# Designing a minibinder for a Toprim domain-containing protein

The target is a Toprim domain-containing protein from the TACK group, possibly a single domain of it.

Target sequence: MRASTCRSSPDELRSRLQGLIRELNDEASRGAVVLVEGPRDEAALRAAGYSGPLIKVKALGGRARSLGEILSSEYRKAVLLVDFDREGSKLAVHIRRQLSFYGVEVDVRFRESFFEAFSGEVREVESLRRFTEEGSEGAGFQWI

Starting binder: QSSSSSSEDKELFMTFMMMMFNFMMQEAAEAEENGEFSPELEELLDKAIDAFFDLFDEFLEANQ

The two are predicted to dock like this:
């Protein structure tokens, strides 16, 4: 059994997060926008160093048509970063449907990379903050 | 039968769950593009997602 020896340390997870954030910023420079659920998710990604465009989809109140119109007119693709839980996954399906109707490319690889790499320990985008220097202040991080 | 290699089993399970979920998202998007996405399909997908997370939670609890 090698579970404990193969589990990423906090420093390894922090390094992975930093690498993924650099890639997110690169995508933003190529016309991507990041979609998250709400303000705490935005704060987590900003604390991790994401500096590109971001839309908080729950602030739109289920107005998926507005999202598609905004994205198709202003961005090349949408990077979907919603929580890996029941609510977030249902939201992800809804968003993927609506953006396909407008022909907007949806990138789910970052969602896959974040949640697969953590082996289920972190399911919420908000919780990524614990792997930043700002988040190390112990702001209620939950391992799940 | 998941009896022994819990860490590797967990990683494989997570990868499989992500793949299955992304397949469902793709199928939902294709139905939307074809004009075939219905409230009935939406309800079915919601239930499928709930069942997937029920299974996921059971797997994690059994493989602590």
């Amino acid at each position: 059994m090698r579970a404990s020896t193969c589990r990423s340390s906090p420093d390894e997870l922090r390094s992975r997060l930093q690498g993924l954030i650099r890639e997110l910023n690169d995508e933003a420079s190529r016309g991507a926008v990041v979609l998250v659920e709400g303000p705490r998710d935005e704060a987590a990604l900003r604390a991790a160093g994401y500096s590109g465009p971001l839309i908080k989809v729950k602030a739109l109140g289920g107005r998926a048509r507005s999202l598609g119109e905004i994205l198709s007119s202003e961005y090349r693709k949408a990077v979907l970063l919603v929580d890996f839980d029941r609510e977030g996954s249902k939201l992800a399906v809804h968003i993927r449907r609506q953006l396909s109707f407008y022909g907007v490319e949806v990138d789910v690889r970052f969602r896959e990379s974040f949640f697969e790499a953590f082996s289920g320990e972190v399911r919420e985008v908000e919780s990524l903050r614990r792997f930043t220097e700002e988040g190390s202040e112990g702001a209620g991080f939950q391992w799940i | 039968q998941s009896s022994s290699s819990s860490s590797e089993d967990k990683e494989l399970f997570m990868t499989f769950m992500m793949m299955m979920f992304n397949f469902m998202m793709q199928e939902a998007a294709e139905a939307e593009e074809n004009g075939e996405f219905s409230p009935e399909l939406e309800e079915l997908l919601d239930k499928a997602i709930d069942a997937f997370f029920d299974l996921f939670d059971e797997f994690l609890e059994a493989n602590q």

Every complex here is a computed model, and every binding outcome is a prediction rather than a measurement.

1. Would the binder replacements M25→L and E33→T disrupt binding to the target? No, they are predicted to enhance it. Both sit in the binder's first helix. Leucine keeps methionine's contacts with target A92 and V93 and adds R96, while threonine stays against target S100 but gives up the hydrogen bond to it. Leucine may fit this nonpolar patch more snugly, though neither replacement is tested alone. This variant becomes the running best.

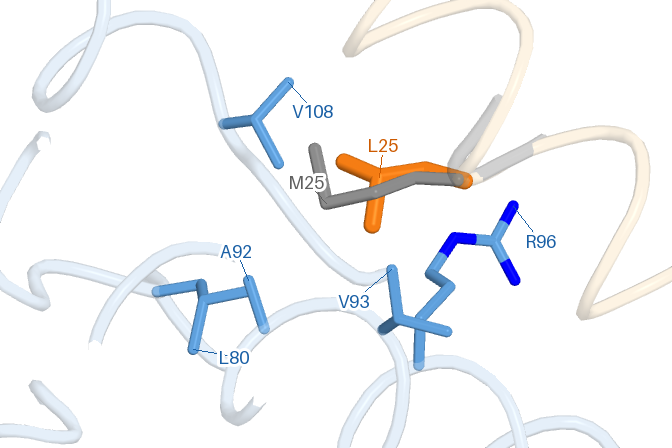
M25→L near target A92, V93 and R96, with the old side chain gray, the new one orange and target residues blue. These views use one predicted model apiece and draw its polar contacts as dashes; the description keeps to bonds found in a majority of the models.

2. Suppose someone swaps in A29→Y and F37→Y. Would that be an upgrade for binding? No, a predicted downgrade. In the first helix, Y29 touches target S100 as well as R96, which alanine already meets. In the binder's loop, Y37 lies against target R97 as phenylalanine does, but binder E42 loses its salt bridge to that arginine. The added bulk may disturb this region, and neither replacement is kept.

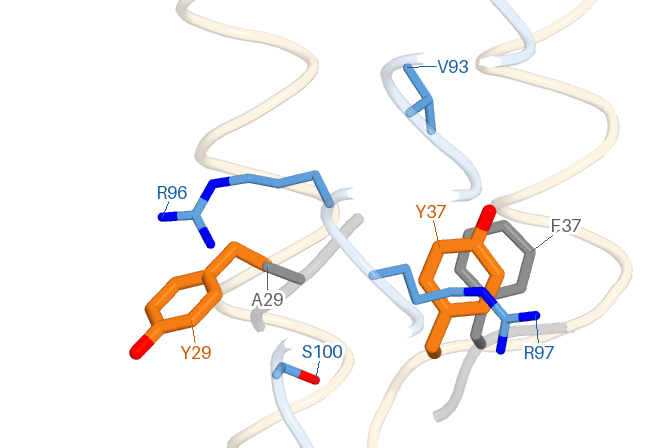
A29→Y and F37→Y with target V93, R96, R97 and S100.

3. Should T33→R with F53→Y be avoided? No, the pair boosts predicted binding. The longer R33 reaches target F101 in addition to S100. In the second helix, Y53 preserves the ring's contacts with target F84, D85 and R86, trading a backbone hydrogen bond with R86 for a hydrogen bond to S89. Either the extra reach or the new hydroxyl could be helping, and both replacements enter the running best.

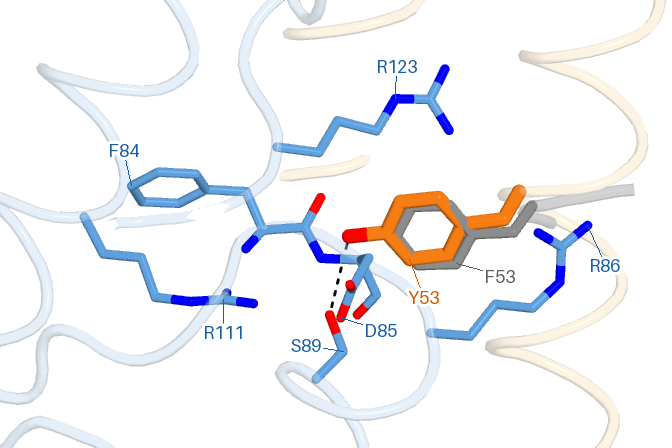
F53→Y among target F84, D85, R86 and S89.

4. Would F37→D and Y53→F disrupt binding? Yes, the prediction is a severe disruption. In the running best, binder F37 rests against target R97, and binder Y53 hydrogen-bonds to target S89. The variant removes the ring from the first and the hydroxyl from the second. It cannot be placed reliably on the target, so its new contacts are unknown.

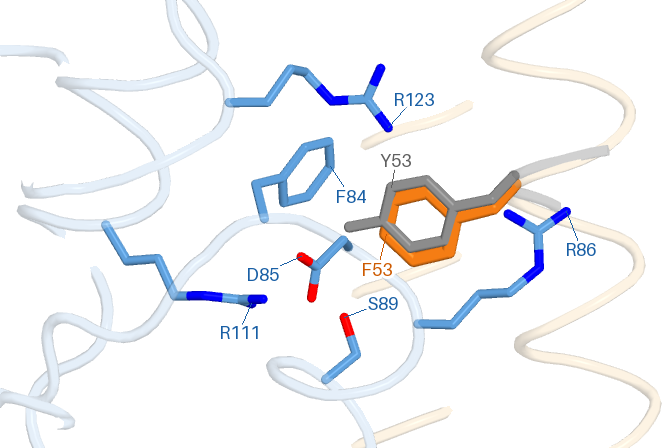
Y53→F with target F84, D85, R86 and S89.

5. Suppose we swap in N22→I and R33→L. Is that an upgrade? No, a steep downgrade in the model. In the first helix, N22 hydrogen-bonds to target E112, whereas isoleucine meets target F115 instead. L33 finds no lasting partner in place of arginine's contacts with target S100 and F101. The binder shifts, and its L25 leaves target V93. The polar side chains may help keep this helix aligned, and the running best retains both.

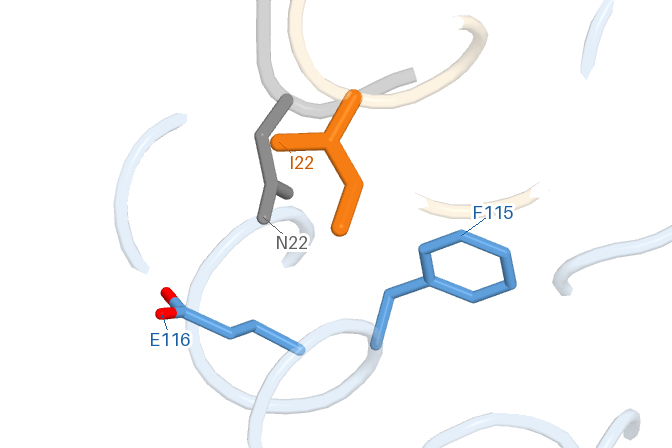
N22→I near target F115 and E116, with the old binder overlaid on the new pose.

6. Should M14→N together with Y53→F be avoided? Yes, predicted binding drops. M14, in the first helix, lies against target F115 and E116, while the shorter asparagine only grazes F115. F53 still touches target S89 but cannot hydrogen-bond to it through its side chain. Both losses are plausible costs, and this variant cannot separate them.

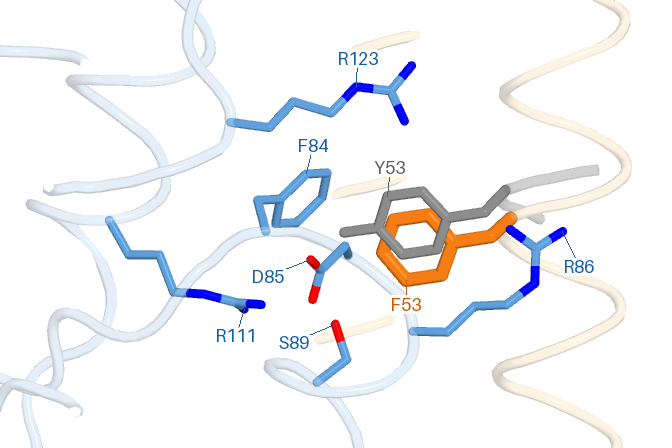
Y53→F beside target F84, R86, S89 and R111.

7. Would K10→G and A29→N disrupt binding? Yes, binding is predicted to suffer badly. Binder K10 has no stable target contact in the running best, and A29 sits against target R96. The variant yields no trustworthy bound arrangement. Glycine might loosen the first helix, or asparagine might crowd the target, but there are no new contacts to check either idea against.

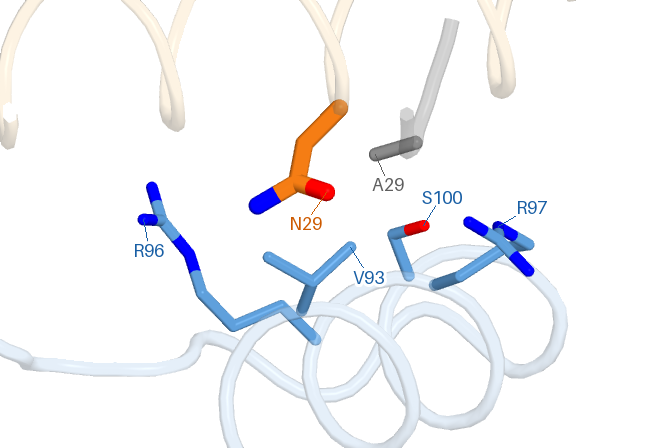
A29→N with target V93, R96, R97 and S100.

8. Suppose M14→N goes in alone. Would that be an upgrade? No, a computed downgrade. Asparagine touches target F115 and gains a hydrogen bond to S119, but loses methionine's contact with target E116. A hydrogen bond must compete with water, and this one apparently does not make up for a long nonpolar side chain. This replacement could account for the decline in variant 6 without any help from Y53→F.

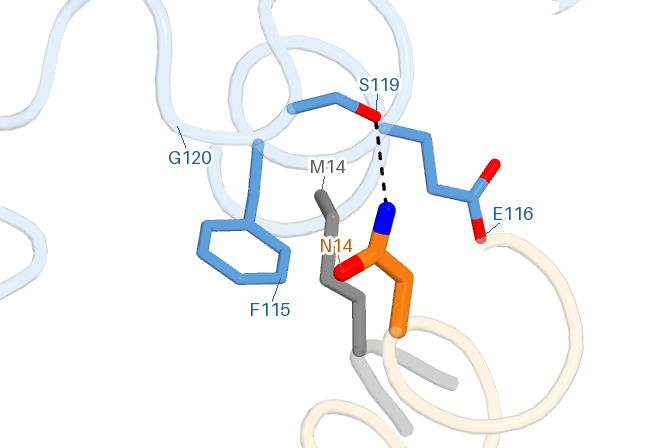
M14→N near target F115, E116, S119 and G120.

9. Should D50→G be avoided? Yes, binding is expected to fall. From the second helix, D50 forms salt bridges with target R86 and K90, while glycine merely brushes R86. Binder D57 also loses its bridge to that arginine, although binder K10 gains a hydrogen bond to the backbone of target S119. An acid probably suits this basic patch, and glycine may also weaken the helix.

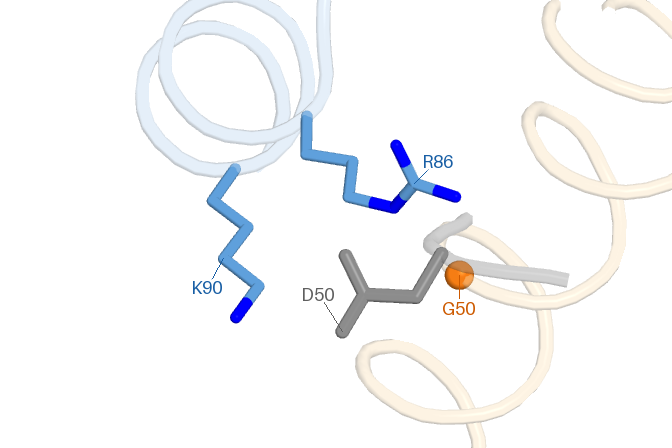
D50→G with target R86 and K90.

10. Would F21→Y disrupt binding? Yes, and heavily, according to the prediction. F21, in the first helix, leans on target S89. Tyrosine keeps that contact and adds a hydrogen bond to the serine's backbone. Farther along, however, binder L25 leaves target R96, binder E32 leaves target S100, and binder E42 loses its salt bridge to target R97. Making room for the hydroxyl may pry the neighboring surfaces apart.

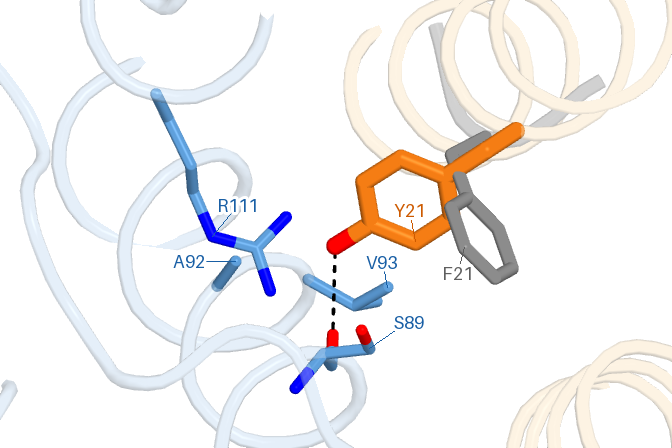
F21→Y among target S89, A92, V93 and R111.

11. Suppose someone swaps in A29→Q. Is that an upgrade for binding? No, a large predicted downgrade. Alanine's methyl group tucks against target R96, and with glutamine there the model finds no dependable placement for the binder. Crowding is a reasonable inference, and it would also fit the asparagine in variant 7.

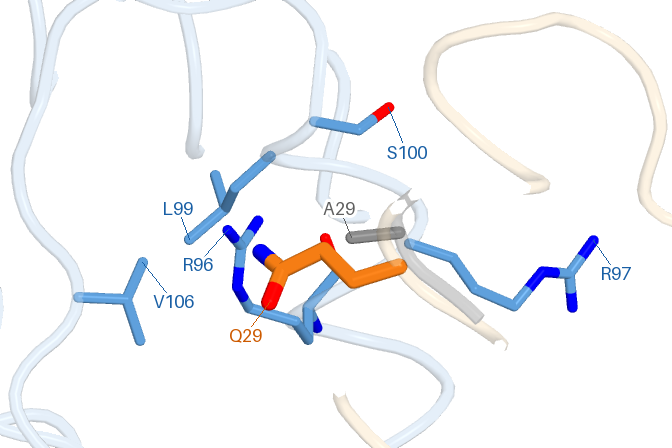
A29→Q overlaid on the earlier design's pose, near target R96, R97 and S100.

12. Should L25→I with D46→K be avoided? Yes, modelled binding drops sharply. The binder shifts, and I25 meets target V108 and E112 instead of leucine's partners A92, V93 and R96. In the second helix, position 46 still touches target K90, but now sets a positive charge beside another. Isoleucine's branching near the backbone, charge repulsion, or both could be responsible.

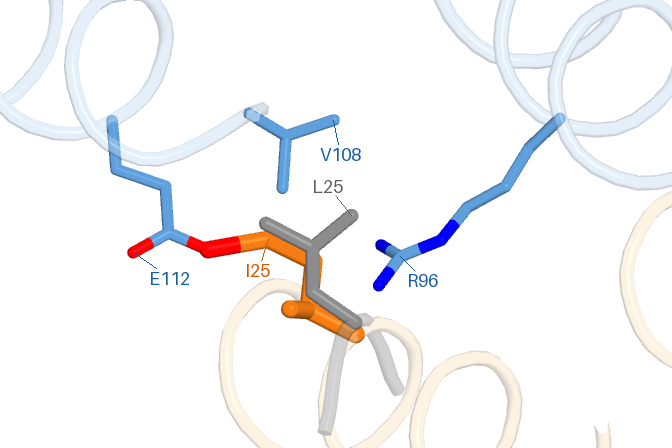
L25→I near target R96, V108 and E112, with the old binder overlaid on the new pose.

13. Would A29→Y by itself disrupt binding? Yes, predicted binding is far weaker. Tyrosine keeps alanine's contact with target R96 and reaches V108, but the binder moves, and its M14, M18 and L25 come away from target F115, E112 and V93, respectively. Every variant with a larger residue at position 29 has fared worse, suggesting that the helix needs to sit close to the target here.

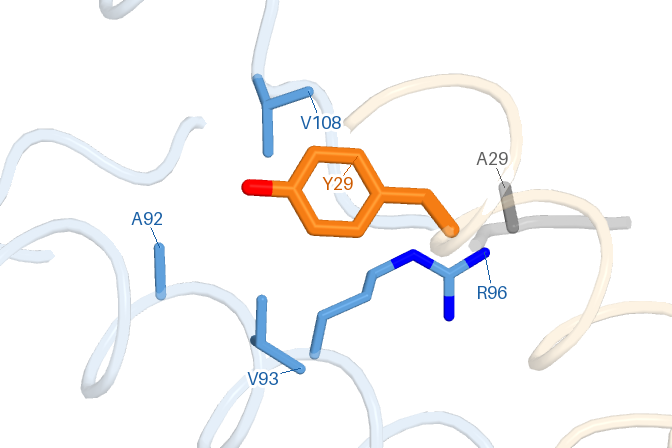
A29→Y near target V93, R96 and V108, with the old binder overlaid on the new pose.

14. Suppose we swap in F21→N. Would that be an upgrade? Yes, a predicted upgrade. Where phenylalanine simply rests against target S89, asparagine hydrogen-bonds to target S89 and R111 and touches F84. Binder M18 also gains target F84, and binder K10 engages target S119, though binder D50 loses its salt bridge to target R86. A compact amide seems to satisfy these polar partners without tyrosine's bulk. N21 joins the running best.

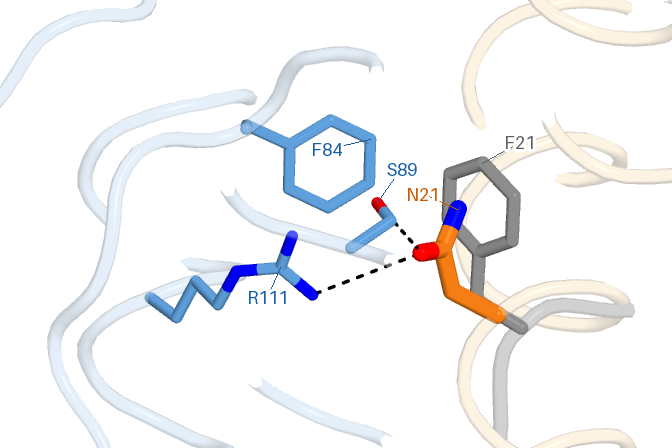
F21→N with target F84, S89 and R111.

15. Should M14→N with I49→V be avoided? Yes, computed binding falls a long way. N14 keeps target F115 and hydrogen-bonds to the backbone of S119, but lacks methionine's contact with E116. In the second helix, valine retains target R86 and K90 while losing isoleucine's contact with S89. Binder K10 also loses its bonds to target S119 and E121. Shortening both side chains may leave the interface too loosely filled.

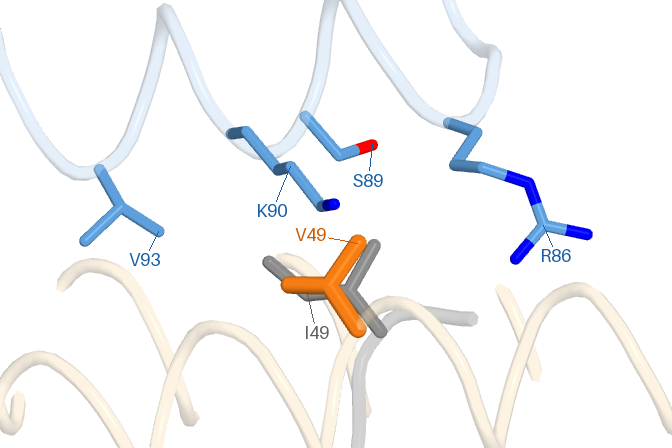
I49→V among target R86, S89, K90 and V93.

16. Would E43→Q disrupt binding? No, it looks undisturbed in the prediction. Neither side chain at this second-helix position makes a persistent target contact, which may explain why removing the charge matters so little. Binder Y53 loses some close contact with target S89 at no evident cost. With nothing clearly gained, the running best keeps E43.

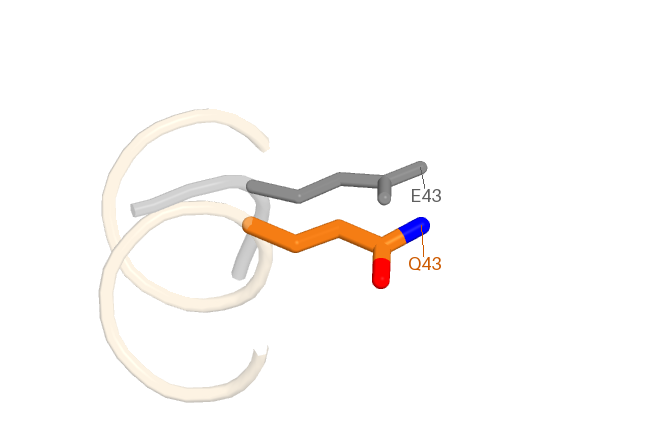
E43→Q, with no target residue close enough to be drawn.

17. Suppose N22→R and F37→D go in together. Is that an upgrade? No, a major downgrade in predicted binding. R22 forms a salt bridge with target E112, which N22 only skims in the running best, and D37 replaces the ring's contact with target R97 with a salt bridge. Yet binder E32 loses its own bridge to that arginine, binder R33 leaves target S100, and binder M18 leaves target F84. The new charge pairs may come at the expense of more useful contacts.

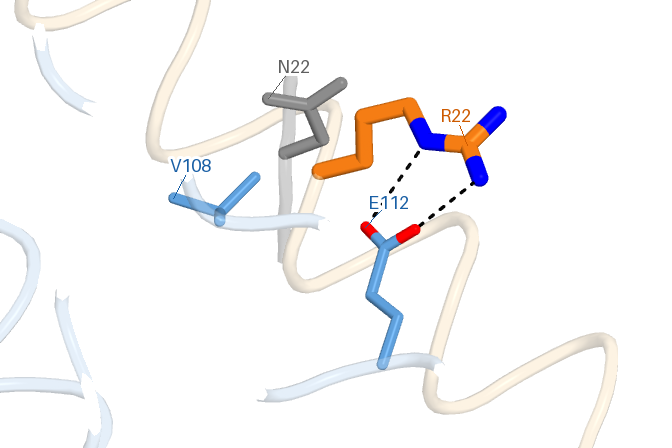
N22→R beside target V108 and E112.

18. Should D9→A with I49→V be avoided? Yes, binding is predicted to drop steeply. Binder position 9, in the first helix, has no regular target partner before or after. Valine at 49 keeps target S89 and K90 but loses R86, and the binder shifts, its K10 moving toward target E116. Both variants containing V49 fare very poorly, which casts suspicion on valine, though neither isolates it.

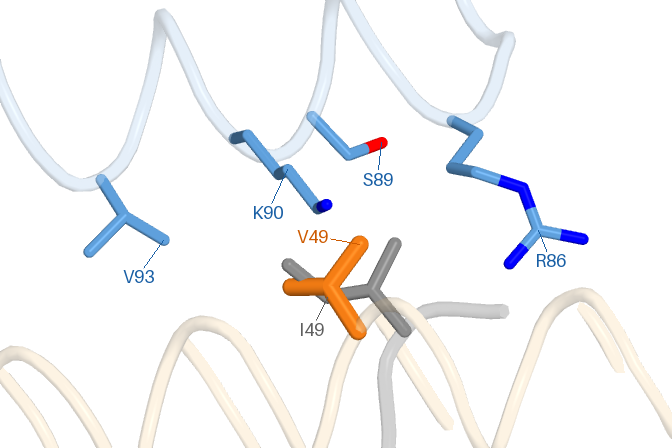
I49→V with target R86, S89, K90 and V93.

19. Would F37→D alone disrupt binding? Yes, drastically, in the model. The loop loses the ring that lies against target R97, and no convincing bound position emerges. This replacement could therefore explain much of the decline in variants 4 and 17. An arginine offers a broad, flat surface as well as a charge, and here it appears better served by a ring than by a short acid.

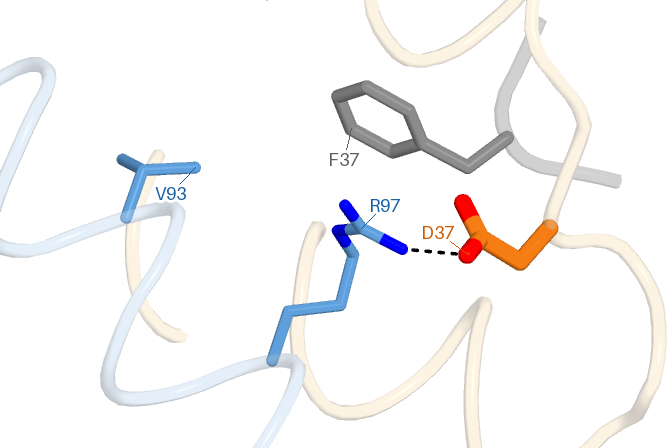
F37→D near target V93 and R97.

The overall best is variant 14, which is predicted to bind far better than the starting design, with a confidently modelled interface. It carries F21→N, M25→L, E33→R (by way of threonine) and F53→Y.

Final binder: QSSSSSSEDKELFMTFMMMMNNFMLQEAAEAERNGEFSPELEELLDKAIDAFYDLFDEFLEANQ

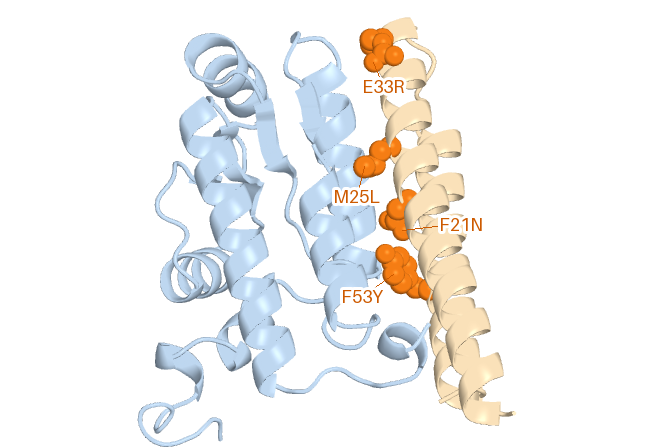
The whole final complex, with the target pale blue, the binder pale orange and the side chains that differ from the start as orange spheres.

What, then, does this target want from a binder? Along the first helix, the predictions favor nonpolar side chains on either side of a small polar one. Binder M14, M17 and M18 together cover target F84 and F115, binder L25 meets target A92, V93 and R96, and between them binder N21 hydrogen-bonds to target S89 and R111. N21 is the only gain traced to a single replacement, since L25, R33 and Y53 each arrive as part of a pair. Toward the ends of the helix, binder K10 pairs with target E121, while the small A29 sits against target R96 and binder R33 reaches target S100.

In the loop and second helix, the predictions favor acids and sizable nonpolar groups working together against the target's basic residues. Binder F37 lies against target R97 while binder E32 and E42 supply the opposite charge. Binder I49 and Y53 fill the space around target R86 and S89, with the tyrosine hydrogen-bonding to the serine, and binder D50, D54 and D57 form the salt bridges to target K90, R86 and R123.

The predictions disfavor larger residues at binder position 29, tyrosine at 21, asparagine at 14, aspartate at 37, glycine at 50 and, less certainly, valine at 49. They tend to reward a new hydrogen bond or salt bridge only when the surrounding fit largely survives it.